The target is a plasmid stabilization protein, with this sequence: MTHRVVFSEAAEKDLLDLLIYLVPQAGERIARAYVDRLIDYCSDFDTFPERGTRHDDVRPGLRTVGYRRRATIAFTIKDKTVTIVRIFHGGRDVILSDEDDAF

The starting binder is a nanobody (both chains are numbered sequentially, not by an antibody scheme): QLQLVESGGGLVQPGGSLRLSCEASGSIFSDYAMAWYRQAPGKQRELVAWISPHSLTYYADSVKGRFTISRDNAKNTVYLQMNSLRPEDTAIYYCAADRPPRFDRRDHWGKGTPVTVSS

Co-folded model of the target and the binder:
Amino acid sequence: MTHRVVFSEAAEKDLLDLLIYLVPQAGERIARAYVDRLIDYCSDFDTFPERGTRHDDVRPGLRTVGYRRRATIAFTIKDKTVTIVRIFHGGRDVILSDEDDAF
Amino acid sequence: QLQLVESGGGLVQPGGSLRLSCEASGSIFSDYAMAWYRQAPGKQRELVAWISPHSLTYYADSVKGRFTISRDNAKNTVYLQMNSLRPEDTAIYYCAADRPPRFDRRDHWGKGTPVTVSS
């Protein structure tokens, strides 16, 4: 039994922002590889997705998990779908808005 | 795999406008995020604008308020409307397609469409 993993448009934009942030530091090839590995990591939530820290007080079903001390992945699990809602980088607090549910 | 053809570039005076087009053929265009990049002589290629499959947009700070990216899924086309053009906008403009959540990973770019902004 596996879940379907989808990325919200806000998370896609967060990934673009991360790529732009990393290119000056590591070069385009390395930055793209890092972002690709982050995407692969999120895609592996299709099995055993109940990981990380729960934030049901912010949003029912919301969870966060850290990735390599540089990014925080915010996601929800509902009806056998894992939705990657946001990807925060640089140690920023998790801040969600109603637009983050548009996907 | 999408095949992309850019057009609409040319010579324009400062303050002028141009509309770039990028026509796609192949796979389901509506599933792709689309982007415009530019590369000026002696400079690195930079992202100018990006549009998600459902029209969420991103703009580089240098073009915000002057450039507008849009898409017409019925025509398999993405556009870049460039207003209030400046000499620093002179570059070859390249179209790119990304299958979300990934970004374009190809090592080569098309020929692009050149834009020259000068008196």

All structures here are computed rather than measured, as is every judgment of whether an edit strengthens, weakens or preserves binding.

## Mutant 1: S52->R

The calculation strongly disfavors S52->R, in the binder's CDR2. In the starting design, the small S52 side chain forms a hydrogen bond to target E9. Arginine might seem a natural partner for a glutamate, yet the mutant cannot be placed on the target with confidence. A likely reason is that it is too long for a space that suits serine. The starting design remains the running best.

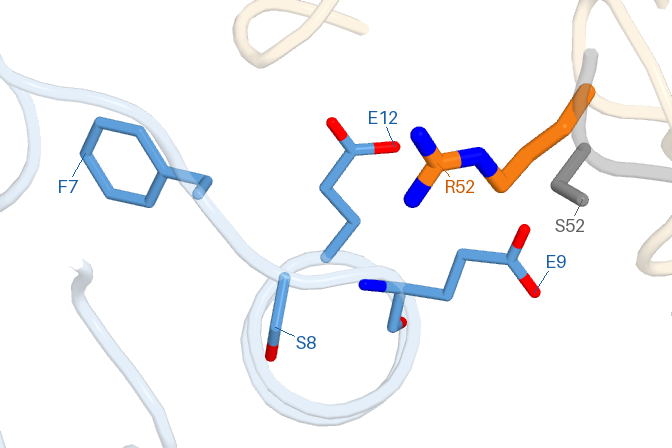
The S52->R edit, with the old side chain in gray, the new one in orange, and target F7, S8, E9 and E12 in blue. Here and below, any dashes link polar atoms that lie close in one sampled model; some don't hold up in repeat predictions, and the text doesn't count them.

## Mutant 2: P53->I

P53->I, at the next CDR2 position, is strongly favored and gives the new running best. Proline only grazes target E9 and E12, and isoleucine only grazes target F7 and E12, so direct contact explains little.

The larger change is that the binder shifts on the target. Binder S52 trades its hydrogen bond to target E9 for one to E12, and binder H54 also gains one to E12. Framework residue L47 moves from target L16 to R32, while binder R102 loses its hydrogen bond to the backbone of target D36. Proline restricts the backbone, so replacing it may let CDR2 settle into a better arrangement.

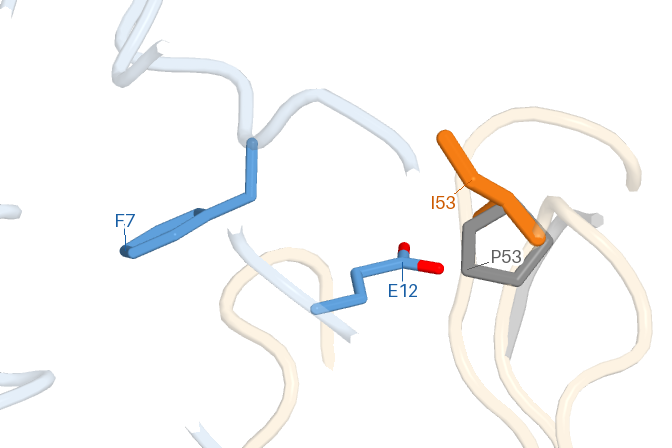
The P53->I edit in superposed models, with target F7 and E12.

## Mutant 3: Y58->I

Y58->I, also in CDR2, is strongly disfavored and is dropped. In the running best, the tyrosine rests against L16 and L19 on a target helix. With isoleucine, no reliable complex is predicted. Both side chains offer nonpolar surface, but the shorter, branched isoleucine probably cannot cover these leucines as a broad ring does.

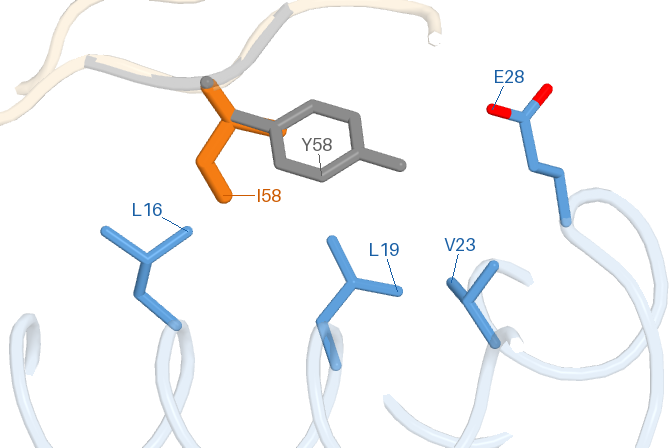
The Y58->I edit in superposed models, with target L16, L19, V23 and E28.

## Mutant 4: D31->E

The CDR1 edit D31->E is strongly disfavored, so the running best stands. D31 forms a salt bridge with target R4, and although glutamate keeps the negative charge, the mutant's placement becomes uncertain. The extra methylene may misplace the carboxylate or disturb the loop, but the contacts do not explain so large an effect.

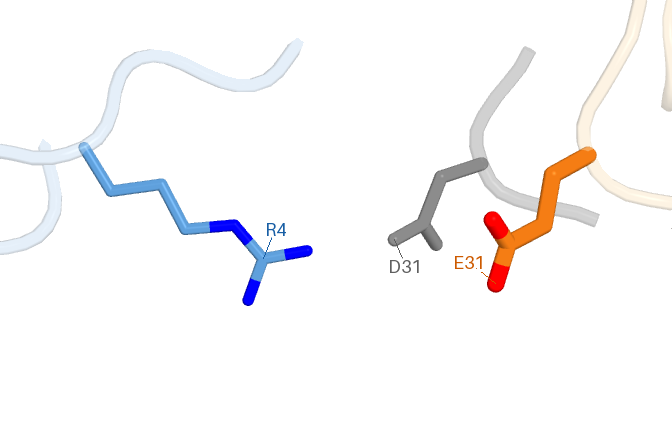
The D31->E edit, with target R4.

## Mutant 5: L56->W

The calculation strongly disfavors L56->W in CDR2, and leucine stays. L56 lies against target E12 and K13, whose side chains offer nonpolar carbons beneath their charged tips. The tryptophan mutant has no well-defined binding mode. Its large, rigid ring system plausibly crowds the helix where leucine fits.

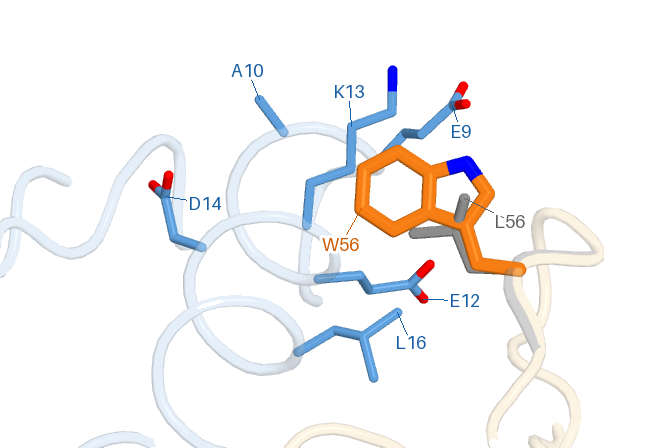
The L56->W edit in superposed models, with target residues including E9, E12, K13 and L16.

## Mutant 6: F103->D

In the binder's CDR3, F103->D is strongly disfavored and is not kept. The phenylalanine sits among target L16, L19, R32, V35 and I39, and has a backbone hydrogen bond to target D36. With aspartate, the prediction no longer settles on a dependable complex. The edit removes a large ring from a mostly hydrophobic patch and substitutes a charge that would be costly to bury, near the already negative D36. Both changes probably hurt.

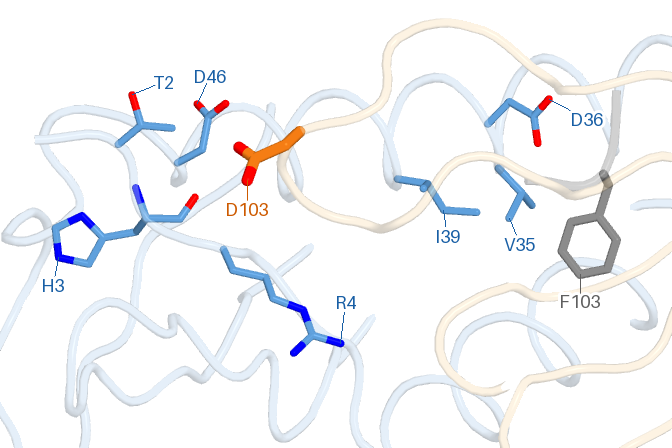
The binder's F103->D edit in superposed models, with target residues including V35, D36 and I39.

## Mutant 7: Y58->M

Y58->M in CDR2 is strongly disfavored, leaving the running best unchanged. Methionine is flexible and hydrophobic, so it could in principle take over the tyrosine's contacts with target L16 and L19, but the mutant cannot be positioned reliably. Together with the isoleucine result, this suggests that hydrophobicity alone is not enough. The tyrosine's size and flat shape probably matter, though neither mutant separates the ring from its hydroxyl.

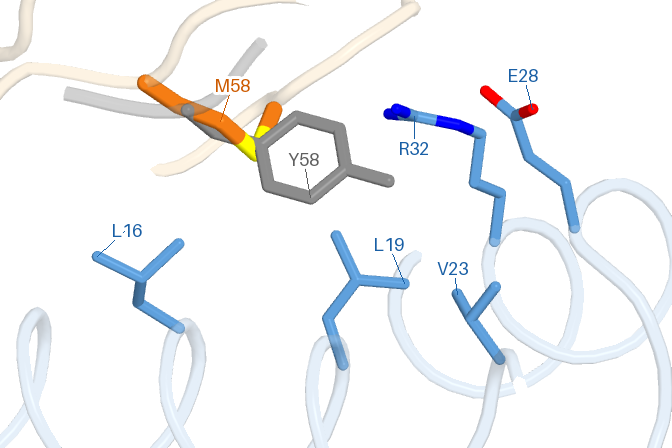
The Y58->M edit, with target L16, L19, V23, E28 and R32.

## Mutant 8: P100->L

The calculation favors P100->L in CDR3, and it joins P53->I in the running best. Proline only brushes target F7, I39 and S43, whereas leucine makes full contact with the same residues. Its longer nonpolar side chain appears to fill space between the strand carrying F7 and the helix carrying I39. Binder F103 gives up its own contact with I39, but the exchange is a net predicted gain.

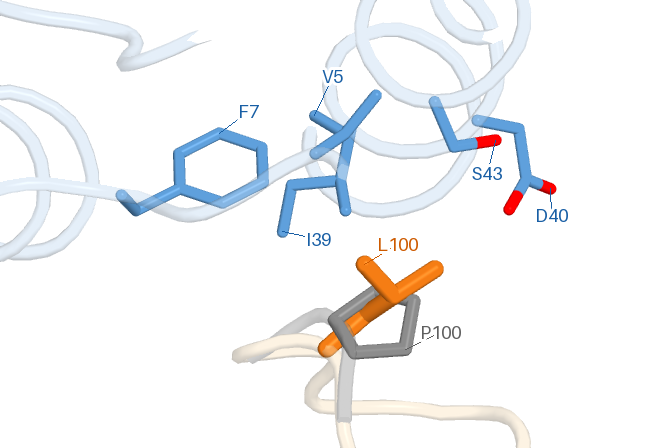
The P100->L edit, with target V5, F7, I39, D40 and S43.

## Mutant 9: D31->N

D31->N in CDR1 is neither favored nor disfavored, so aspartate is retained. In the current running best, D31 makes only glancing contact with target R4, and asparagine does the same. The negative charge therefore seems dispensable. Asparagine keeps aspartate's length while glutamate exceeds it, which hints that size matters more, although those edits were made on different running bests.

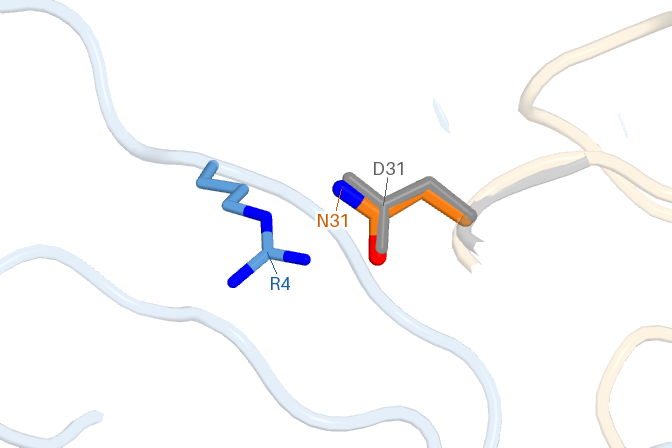
The D31->N edit, with target R4.

## Mutant 10: R105->Y

The calculation is essentially indifferent to R105->Y in CDR3, and the edit is not carried forward. R105 has a salt bridge to target D40 and a backbone hydrogen bond to target D36, while tyrosine makes no consistent contact with the target. These interactions apparently add little, perhaps because water is nearly as good a partner for the groups involved.

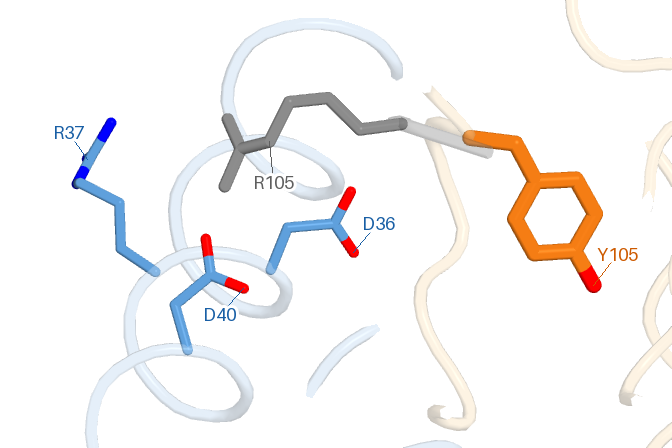
The R105->Y edit, with target D36, R37 and D40.

## Mutant 11: R105->K

R105->K comes out about level with the running best, which keeps its arginine. Lysine preserves the positive charge and the backbone hydrogen bond to target D36, but not the salt bridge to target D40. Like the tyrosine mutant, it suggests that a salt bridge can appear in a model without being important to predicted binding.

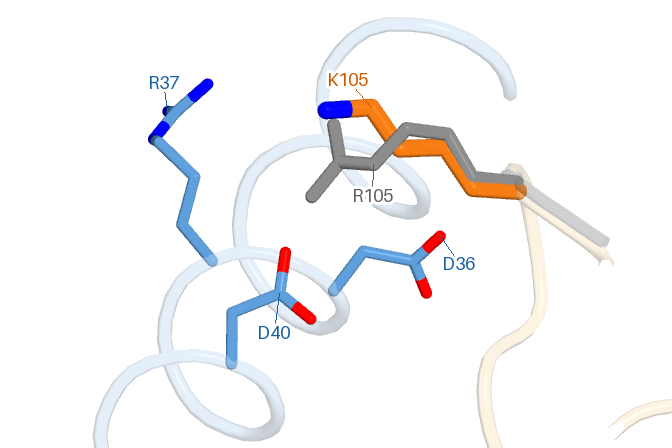
The R105->K edit, with target D36, R37 and D40.

## Mutant 12: H54->F

In CDR2, H54->F is neutral in the calculation and is not adopted. Histidine lies against target S8, E9 and E12, with a hydrogen bond to E12. Phenylalanine covers the same residues without that bond, and binder P101 gains a contact with E12. Either the ring's packing matters more than its polarity, or the new contact offsets the loss.

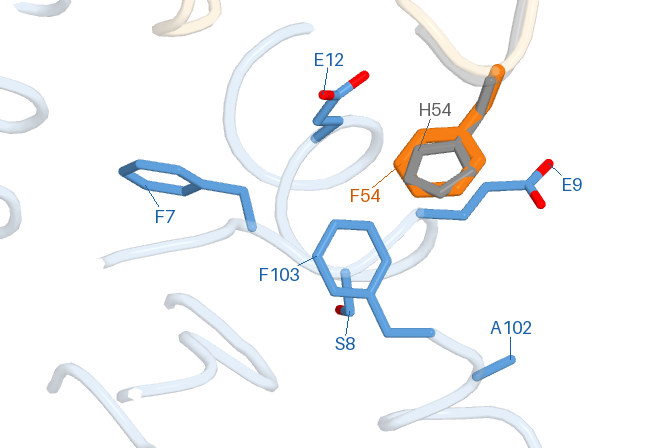
The H54->F edit, with target residues including F7, S8, E9 and E12.

## Mutant 13: D104->N

The calculation shows no real preference for or against D104->N in CDR3, so the running best holds. D104 rests against target R32 and forms a salt bridge with it. It also has a backbone hydrogen bond to target D36, whose negative charge lies close to its own.

Asparagine keeps the packing and the backbone bond, and meets R32 with a hydrogen bond instead. Binder R105 also loses its salt bridge to target D40. Relief from repulsion by D36 may roughly balance the lost attraction.

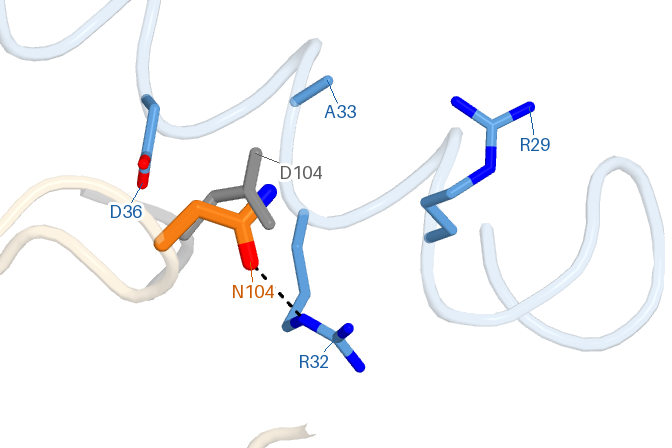
The D104->N edit, with target R29, R32, A33 and D36.

## Mutant 14: L100->Y

L100->Y in CDR3 is neither favored nor disfavored, and leucine remains. Tyrosine keeps the contacts with target F7 and S43 but exchanges I39 for V5, while binder P101 picks up target E12. This patch seems to accept either a sizeable aliphatic side chain or an aromatic one, with no further reward for bulk beyond leucine.

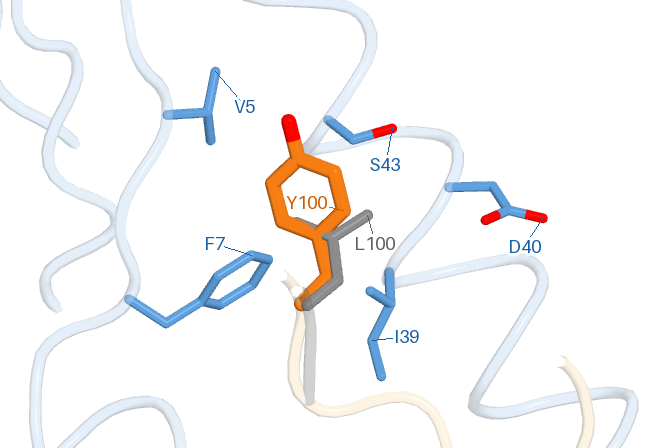
The L100->Y edit, with target V5, F7, I39, D40 and S43.

## Mutant 15: R99->L

R99->L in CDR3 is strongly disfavored by the calculation and is discarded. R99 sits near target R4, a pairing of like charges that looks worth removing. Leucine, however, only skims target L16 and R32, and binder F103 loses its contact with L16. Binder D104 also no longer holds its charge close to target D36. These changes suggest that the loop rearranges, and that R99 may help hold CDR3 in the shape that seats F103.

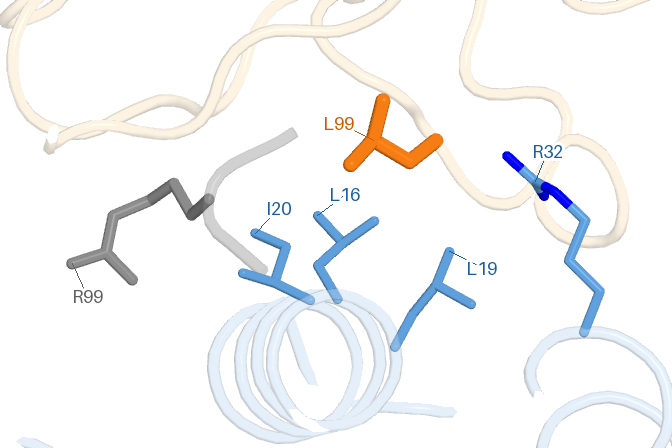
The R99->L edit in superposed models, with target L16, L19, I20 and R32.

## Mutant 16: D104->S

The CDR3 edit D104->S makes little difference to the calculation and is not carried forward. Serine gives up aspartate's packing and salt bridge with target R32 but forms a hydrogen bond to it. The backbone bond to target D36 survives, now without the charge repulsion. As with asparagine, a small neutral polar residue appears to serve about as well as the acid.

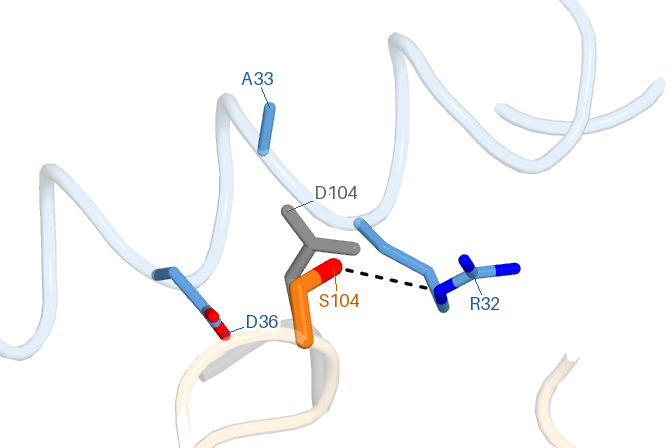
The D104->S edit, with target R32, A33 and D36.

## The final design and what the target wants

The overall best is mutant 8, which carries P53->I and P100->L. The calculation strongly favors it over the starting design and predicts its interface with confidence.

Its sequence is: QLQLVESGGGLVQPGGSLRLSCEASGSIFSDYAMAWYRQAPGKQRELVAWISIHSLTYYADSVKGRFTISRDNAKNTVYLQMNSLRPEDTAIYYCAADRLPRFDRRDHWGKGTPVTVSS

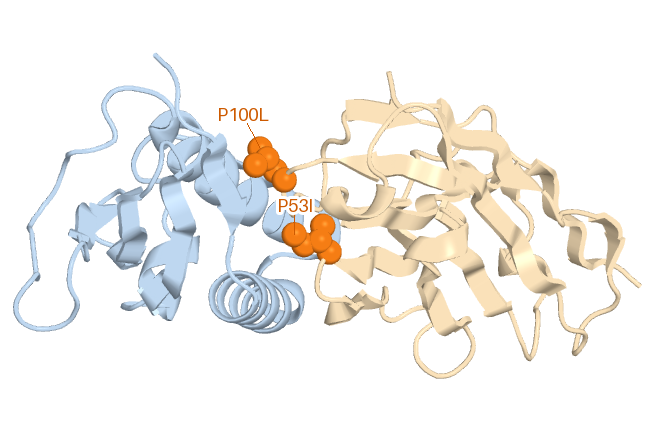
The whole final complex, with the target in pale blue, the binder in pale orange, and the side chains from P53->I and P100->L as orange spheres.

The predictions favor a binder that covers the target's hydrophobic surface with well-fitted side chains. Binder Y58 lies on target L16, L19 and I20, and binder F103 on target L16, L19, R32 and V35. Both are best kept aromatic on this evidence, although F103 was compared only with aspartate. At binder position 100, leucine is favored over proline and tyrosine does about as well, each reaching the patch around target F7 and S43.

In CDR2, the predictions favor isoleucine over proline at 53, a small serine at 52 that hydrogen-bonds to target E12, and a medium-sized leucine at 56. Either histidine or phenylalanine suits position 54.

The charged contacts tested in CDR3 are more forgiving: binder position 104 accepts small polar residues that engage target R32, and 105 can do without its salt bridge. Binder P101 and R102 also contact the target, but neither was edited.

The predictions argue against much greater bulk at binder positions 52 and 56, isoleucine or methionine at 58, an acid at 103, and the longer glutamate at 31. They also disfavor leucine in place of binder R99, which may support the loop despite its seemingly unfavorable contact with the target.